# Substitutions in a minibinder against a calcineurin-like phosphoesterase

The target was a bacterial protein of the calcineurin-like phosphoesterase superfamily.

Target sequence: MSNIFFIGDTHFGHKEVIVFERRPFKDVEEMDNEMIRRWNSVVSEEDTVFLIGDFSFYGFEKTKEICNSLAGKKILIIGNHDLETEAYYRECGFESVYAYPIIIEEFWMISHKPLYLNKNMPYANIYGHVHGNEIYVDSSKHSFCACAERINYTPISWEKIKEKMNS

Starting binder: MTIPEKILAAARSGNARIQAELLAEIGRKYGDEIASLVRAFFDHVAGYDDEVSLQRVFEAMLEEYEEMVAEVEANQ

Modelled complex:
């Protein structure tokens, strides 16, 4: 049985994000290694992970190395700091790469930035980008932020998100 | 204006030329490491649309900046 997970804004290699977003790591090496360990503690090779953008600040070789060390099939939703081509990220090891929001199971809109959907568009939204900024709250009970800062730097399962939305 | 005040104003403006000129000034005065921190700050906040988030990130950056500047000045 395979599971689906979500995480956004890992920012691998971005030492300054530790300062800017007050991430609880001593340095970039600790941050990267700990996020890899946490990912692999919940994700198995048969699982799928949607990476909701802003993946890595490294060059190609290190980004590919990190991607290969992360378990599961990986799908990238390109964020504003993912500045390379879709082919580049596929060569790094992403199975699929999307430069735009996608819909899965006809109801779940997966986007790098939050989507502010009104009652005439009854979709759930899983998003990233805003990090831990508290002024960005979920716009409805069908909206969920999967920024690394908000999910303990660990991919969160789709089933857990569904539980949080129904609670 | 102090350099921290110039950093915040340059971030608010979003003006790449003003930012580049300030980064060069910081690099000449304090070195490349501090200039790199401030460049990373400009790049990070470019994605935010609101003043509260900008101020929050600026305050976090400034704490690190002042510690780094104090270290540079102590070694001069």

All structures and binding outcomes here were predicted by computation, and none was measured.

## 1. p.His44Tyr

Binder His44, in helix 3, lay against target Phe20, Glu21 and His131 and hydrogen-bonded to Glu21. With tyrosine, predicted affinity was higher, and this variant became the parent.

Tyr44 kept the target Phe20 and Glu21 contacts, reached His14 and Val17, and hydrogen-bonded to His131. The longer, hydroxyl-tipped side chain probably filled this partly polar site better, outweighing the packing lost between binder Leu37 and target Phe20 and between binder Asp50 and target Ile135.

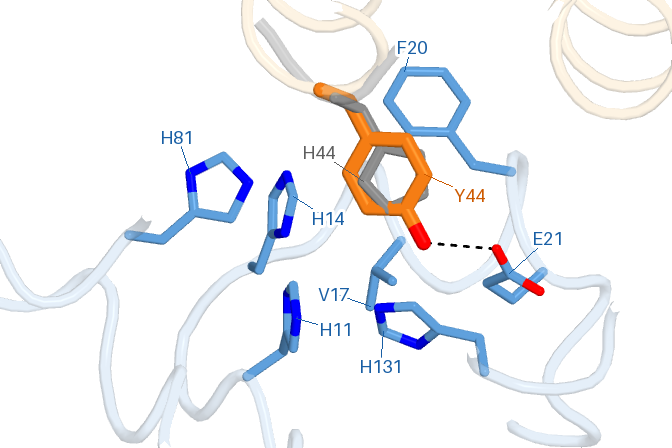
p.His44Tyr (old side chain gray, new orange), with target residues including His14, Phe20, Glu21 and His131 in blue. Each close-up shows one of several predicted models, with close polar atoms joined by dashes; some don't hold up in repeat predictions, and the text doesn't count them.

## 2. p.Tyr44Leu + p.Asp50Val

Binder Tyr44 hydrogen-bonded to target Glu21 and His131, and Asp50, in the binder's loop, to target Tyr136. Predicted affinity was much lower, so the parent stayed.

No reliable binding arrangement emerged. Neither aliphatic side chain can make those hydrogen bonds, a plausible cause, though their separate effects are unknown.

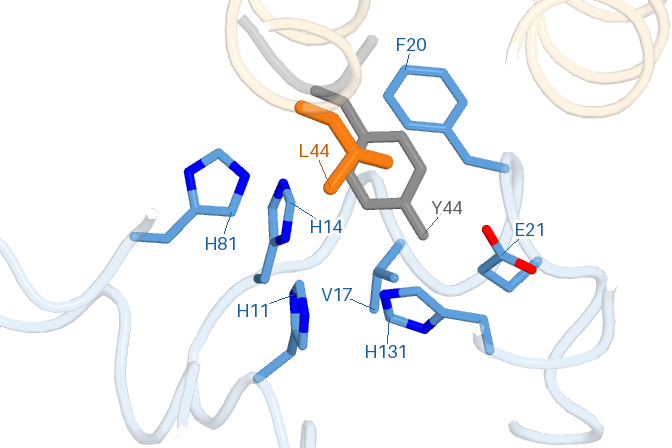
p.Tyr44Leu near target His14, Phe20, Glu21 and His131.

## 3. p.Tyr48Phe + p.Glu59Ala

In the parent's loop, Tyr48 only grazed target Glu21, His129, Val130 and His131, while helix 4's Glu59 brushed target Arg22. The pair gave higher predicted affinity, and both were carried forward.

Phe48 settled against target His129, and Ala59 remained peripheral. Shedding a poorly used hydroxyl may have helped the ring seat, but neither substitution was tested alone.

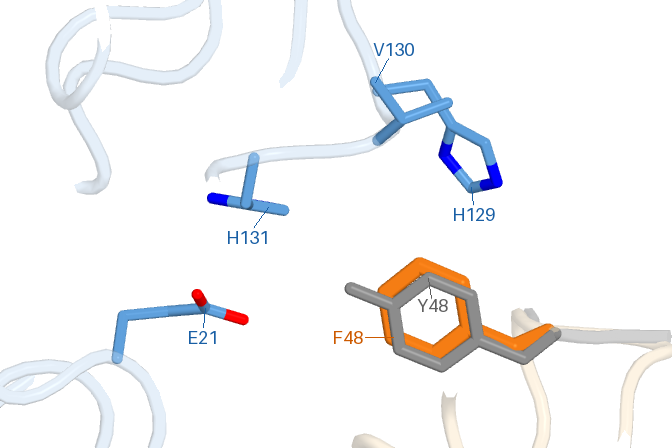
p.Tyr48Phe beside target Glu21, His129, Val130 and His131.

## 4. p.Ala40Phe

Ala40, in the binder's helix 3, rested against target Glu16 and Phe20. Phenylalanine left predicted affinity far lower and was discarded.

The ring touched the same residues and found no new partner. The contacts alone don't explain the drop, though the space may be too tight for a large side chain.

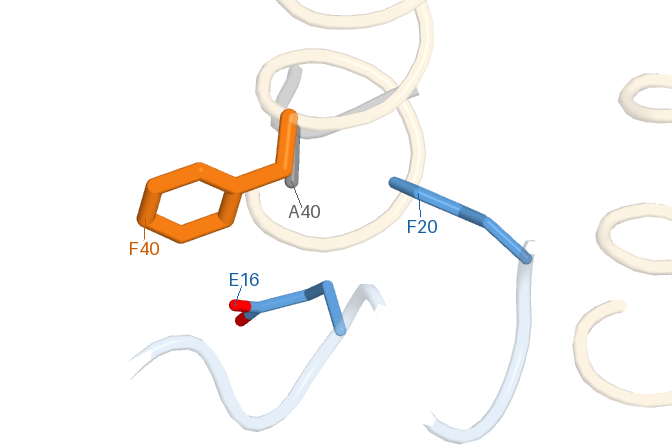
p.Ala40Phe facing target Glu16 and Phe20.

## 5. p.Arg56Ile + p.Val57Asn

On binder helix 4, Arg56 formed a salt bridge with target Glu21 and touched Asn133, while Val57 met target Phe20. This variant had much lower predicted affinity and was dropped.

Both new residues hardly reached the target. Binder Ser53 gained a hydrogen bond to target Tyr136, while binder Asp50 stopped packing there. Losing a charge pair and a hydrophobic contact together was the likely cost.

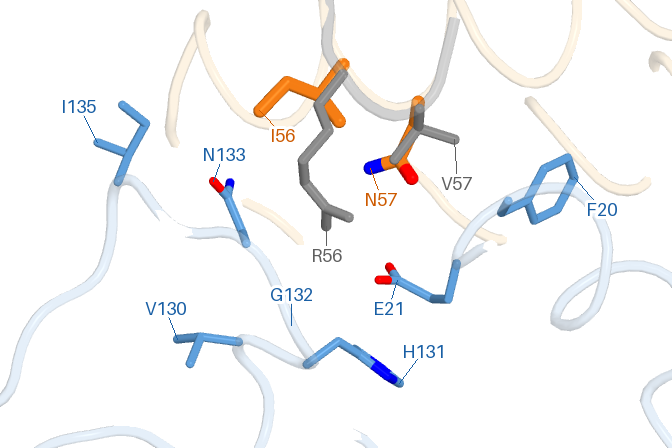
p.Arg56Ile + p.Val57Asn near target Phe20, Glu21 and Asn133.

## 6. p.Asp43Ile + p.Ala60Gly

Binder Asp43 (helix 3) skimmed target His81, and Ala60 (helix 4) sat against target Phe20. Predicted affinity fell sharply, and neither was kept.

The binder could not be placed with confidence. Glycine removes a contacting methyl group and tends to destabilize helices, but the isoleucine may also have contributed.

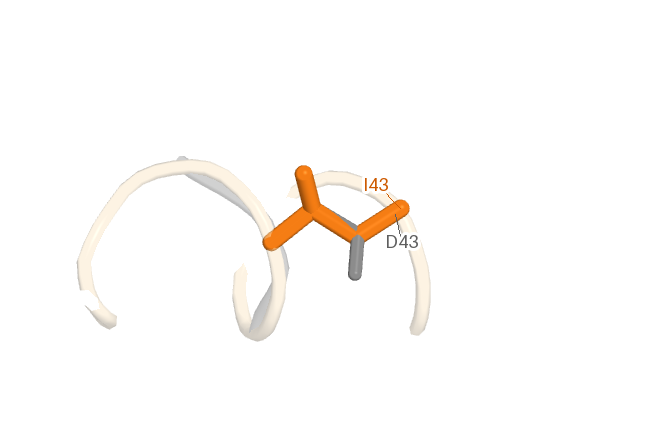
p.Asp43Ile overlaid on the parent's pose, with no target residue close enough to draw.

## 7. p.Leu37Val

Leu37, on binder helix 3, made only glancing contact with target Glu16 and Phe20. With valine, predicted affinity was far lower, so leucine stayed.

Val37 just grazed target Phe20, a change too small to explain the result. Valine's shorter reach or poorer helix propensity might be responsible.

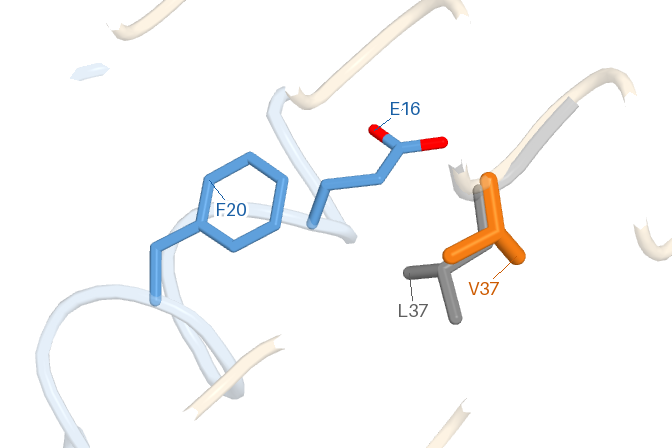
p.Leu37Val next to target Glu16 and Phe20.

## 8. p.Gly47Leu

At the end of binder helix 3, the Gly47 backbone hydrogen-bonded to target His129. Predicted affinity came out lower, and the parent was retained.

Leu47 lay against target Asn80 and His81, and binder Phe48 gained target His131, but the backbone bond disappeared. The added packing apparently did not repay that loss.

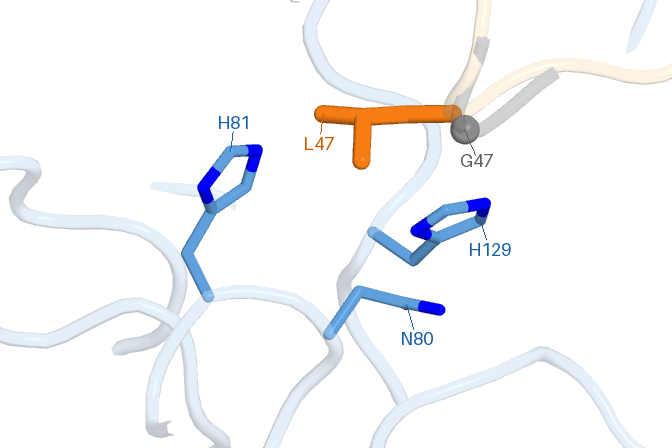
p.Gly47Leu among target Asn80, His81 and His129.

## 9. p.Ala40Lys + p.Phe48Met

Binder Ala40 contacted target Glu16 and Phe20, and binder Phe48 leaned on target His129. Much lower predicted affinity ruled this variant out.

There was no dependable model of the complex. Lysine may have crowded position 40, as suspected for phenylalanine, despite the nearby target glutamate. Losing the ring at 48 could also have mattered.

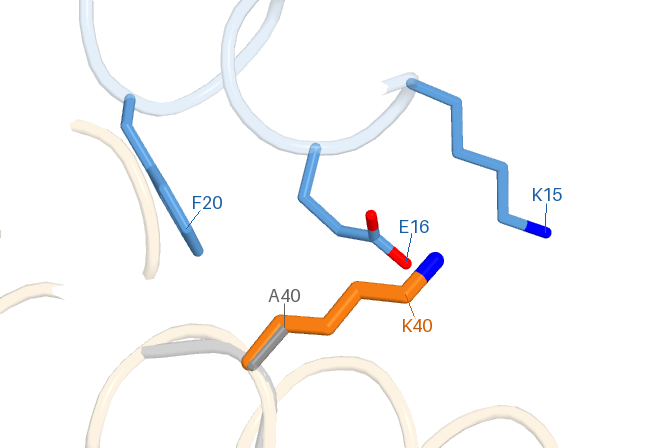
p.Ala40Lys overlaid on the parent's pose, near target Lys15, Glu16 and Phe20.

## 10. p.Ser36Pro + p.Met61Leu

Binder Ser36 (helix 3) brushed target Glu16, while Met61 (helix 4) pressed against target Phe20. Together the substitutions made predicted affinity far lower, and both were dropped.

Pro36 had no consistent target contact, and Leu61 scarcely reached Phe20. Binder Gly47 and Phe48 lost their hold on target His129, and Asp50 its packing with target Tyr136. Such distant losses would fit proline distorting helix 3, although its effect was not isolated.

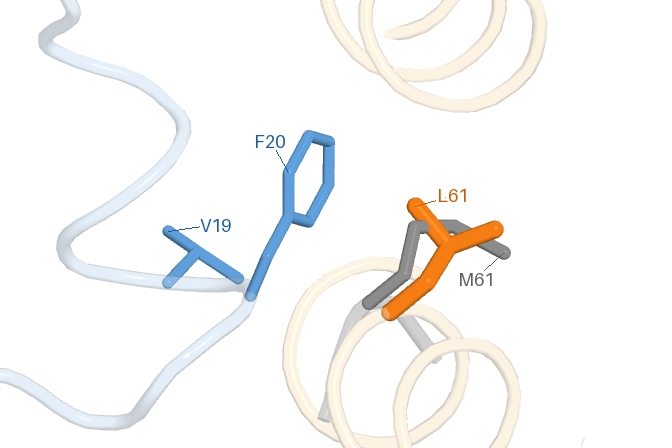
p.Met61Leu beside target Val19 and Phe20.

## 11. p.Phe48Trp + p.Val57Ile

In the parent, Phe48 touched target His129 and Val57 touched target Phe20. The variant's predicted affinity was lower, so it was set aside.

Trp48 exchanged His129 for target Val130, His131, Asn133 and Tyr136, while Ile57 still met Phe20. Either larger side chain may have fitted less well, despite the broader contact.

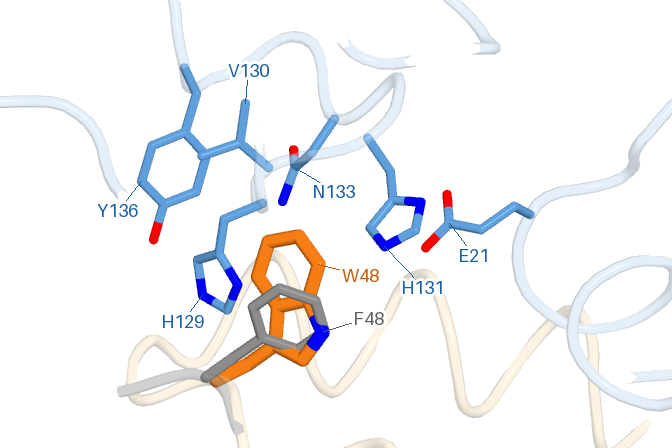
p.Phe48Trp near target His129, Val130, His131, Asn133 and Tyr136.

## 12. p.Asp50Tyr + p.Ser53His

Binder Asp50 lay against and hydrogen-bonded to target Tyr136, and Ser53 (helix 4) hydrogen-bonded to target Asn133. Predicted affinity dropped steeply, leaving the parent in place.

Tyr50 still touched target Tyr136 but bonded to Tyr116 instead, and His53 rested on target Val130 and Asn133. Both original hydrogen bonds were gone, suggesting that short polar groups suited this patch better.

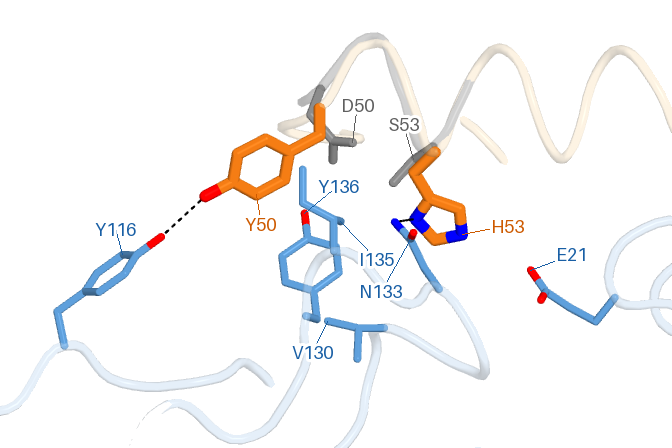
p.Asp50Tyr + p.Ser53His with target Tyr116, Val130, Asn133 and Tyr136.

## 13. p.Met61Glu + p.Glu63Phe

On binder helix 4, Met61 contacted target Phe20 and Glu63 formed a salt bridge with target Arg22. The result was much lower predicted affinity, and neither was adopted.

The binder's placement was uncertain. A charge beside the target's phenyl ring, the removed salt bridge, or both could account for this.

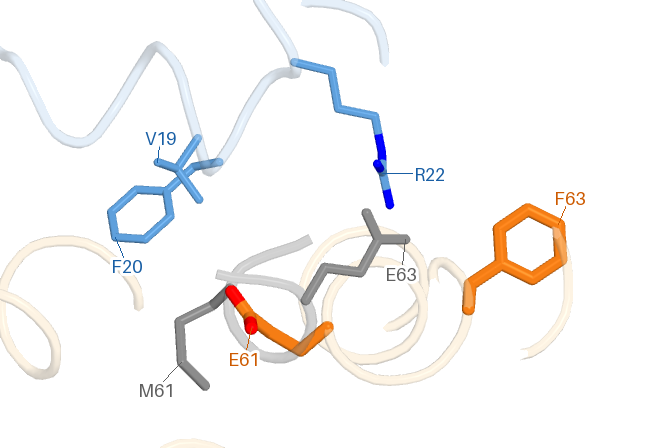
p.Met61Glu + p.Glu63Phe overlaid on the parent's pose, near target Val19, Phe20 and Arg22.

## 14. p.Leu37Lys

Binder Leu37 lightly touched target Glu16 and Phe20. Predicted affinity was far lower with lysine, which was not kept.

The binder shifted, with Lys37 forming a salt bridge to target Glu21 and hydrogen bonds to Asn133 and the Phe20 backbone. Binder Ala40 lost target Phe20, and Gly47 and Phe48 lost target His129. Satisfying the new charge seemingly came at the expense of the existing fit.

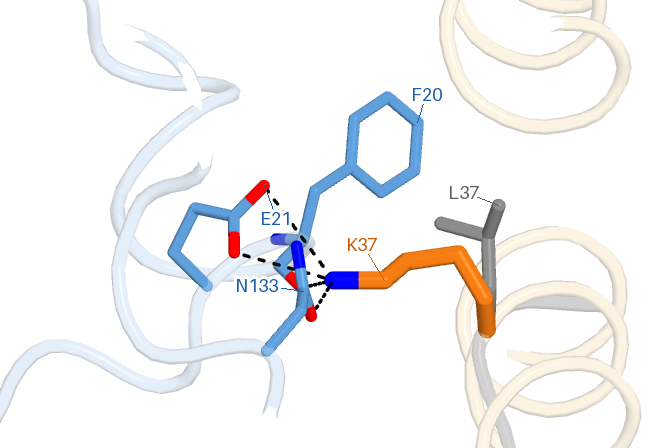
p.Leu37Lys with the parent overlaid on the new pose, near target Phe20, Glu21 and Asn133.

## 15. p.Val52His + p.Ala59Asp

In binder helix 4, Val52 lay against target Ile135 and Ala59 skimmed target Arg22. Predicted affinity was higher, making this variant the new parent.

His52 kept the Ile135 contact and added a hydrogen bond to target Asn133, while Asp59 remained marginal. The new bond is a plausible explanation, but a negative charge near target Arg22 may also have helped.

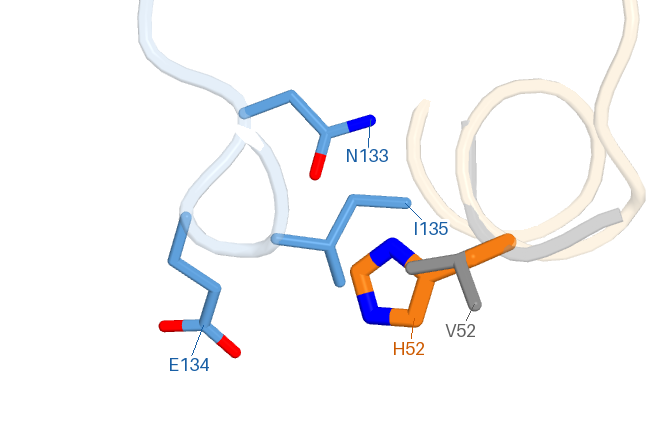
p.Val52His beside target Asn133, Glu134 and Ile135.

## 16. p.Leu37Val + p.Ala40Ile

In this parent, Leu37 and Ala40 both met target Phe20, and Ala40 also touched target Glu16. The pair was rejected, with much lower predicted affinity.

Val37 made no lasting target contact, and Ile40 kept alanine's partners. Valine alone had been costly in an earlier parent, so isoleucine's share is unclear.

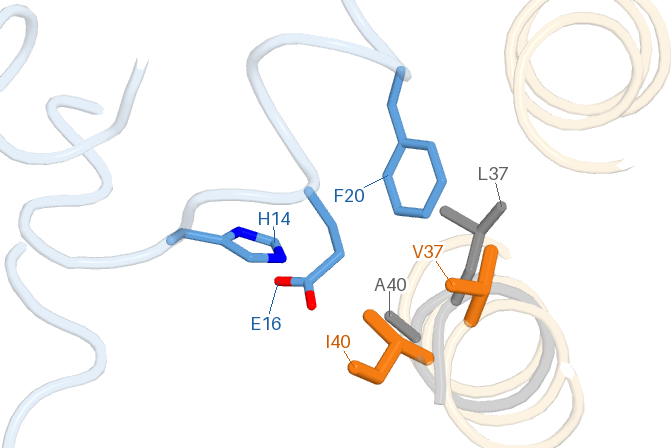
p.Leu37Val + p.Ala40Ile near target His14, Glu16 and Phe20.

## The final design and what the target favors

Variant 15 was the best overall, with far higher predicted affinity than the start and a confidently modelled interface. Relative to the start, it carried p.His44Tyr + p.Tyr48Phe + p.Val52His + p.Glu59Asp.

Final binder: MTIPEKILAAARSGNARIQAELLAEIGRKYGDEIASLVRAFFDYVAGFDDEHSLQRVFDAMLEEYEEMVAEVEANQ

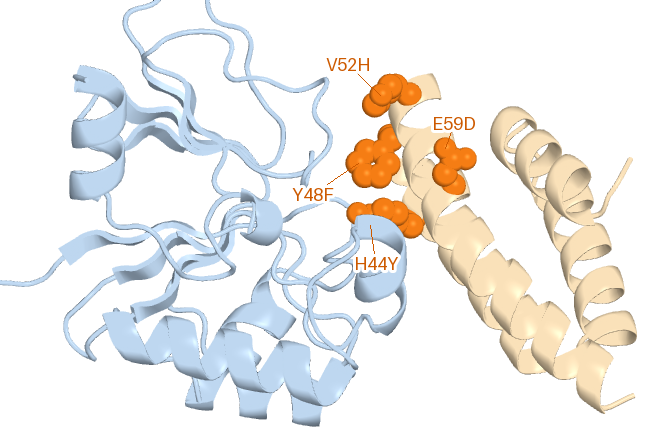
The final complex, with the target pale blue, the binder pale orange and side chains that differ from the start as orange spheres.

The predictions favored a nonpolar cradle for target Phe20, built from binder Leu37, Ala40, Phe41, Val57, Ala60 and Met61, with leucine preferred at 37 and a small residue at 40. Beside it, they favored tyrosine at 44, combining aromatic packing with hydrogen bonds to target Glu21 and His131.

Around that core, the best model used binder Gly47 and Phe48 to engage target His129, and polar Asp50, His52 and Ser53 to bond with target Tyr136 and Asn133. Binder Arg56 and Glu63 complemented the charges of target Glu21 and Arg22.

The predictions argued against added bulk or charge in the cradle, and against trading established hydrogen bonds or salt bridges for more packing. Proline or glycine introduced within the helices also looked unfavorable, though both were tested only alongside other substitutions.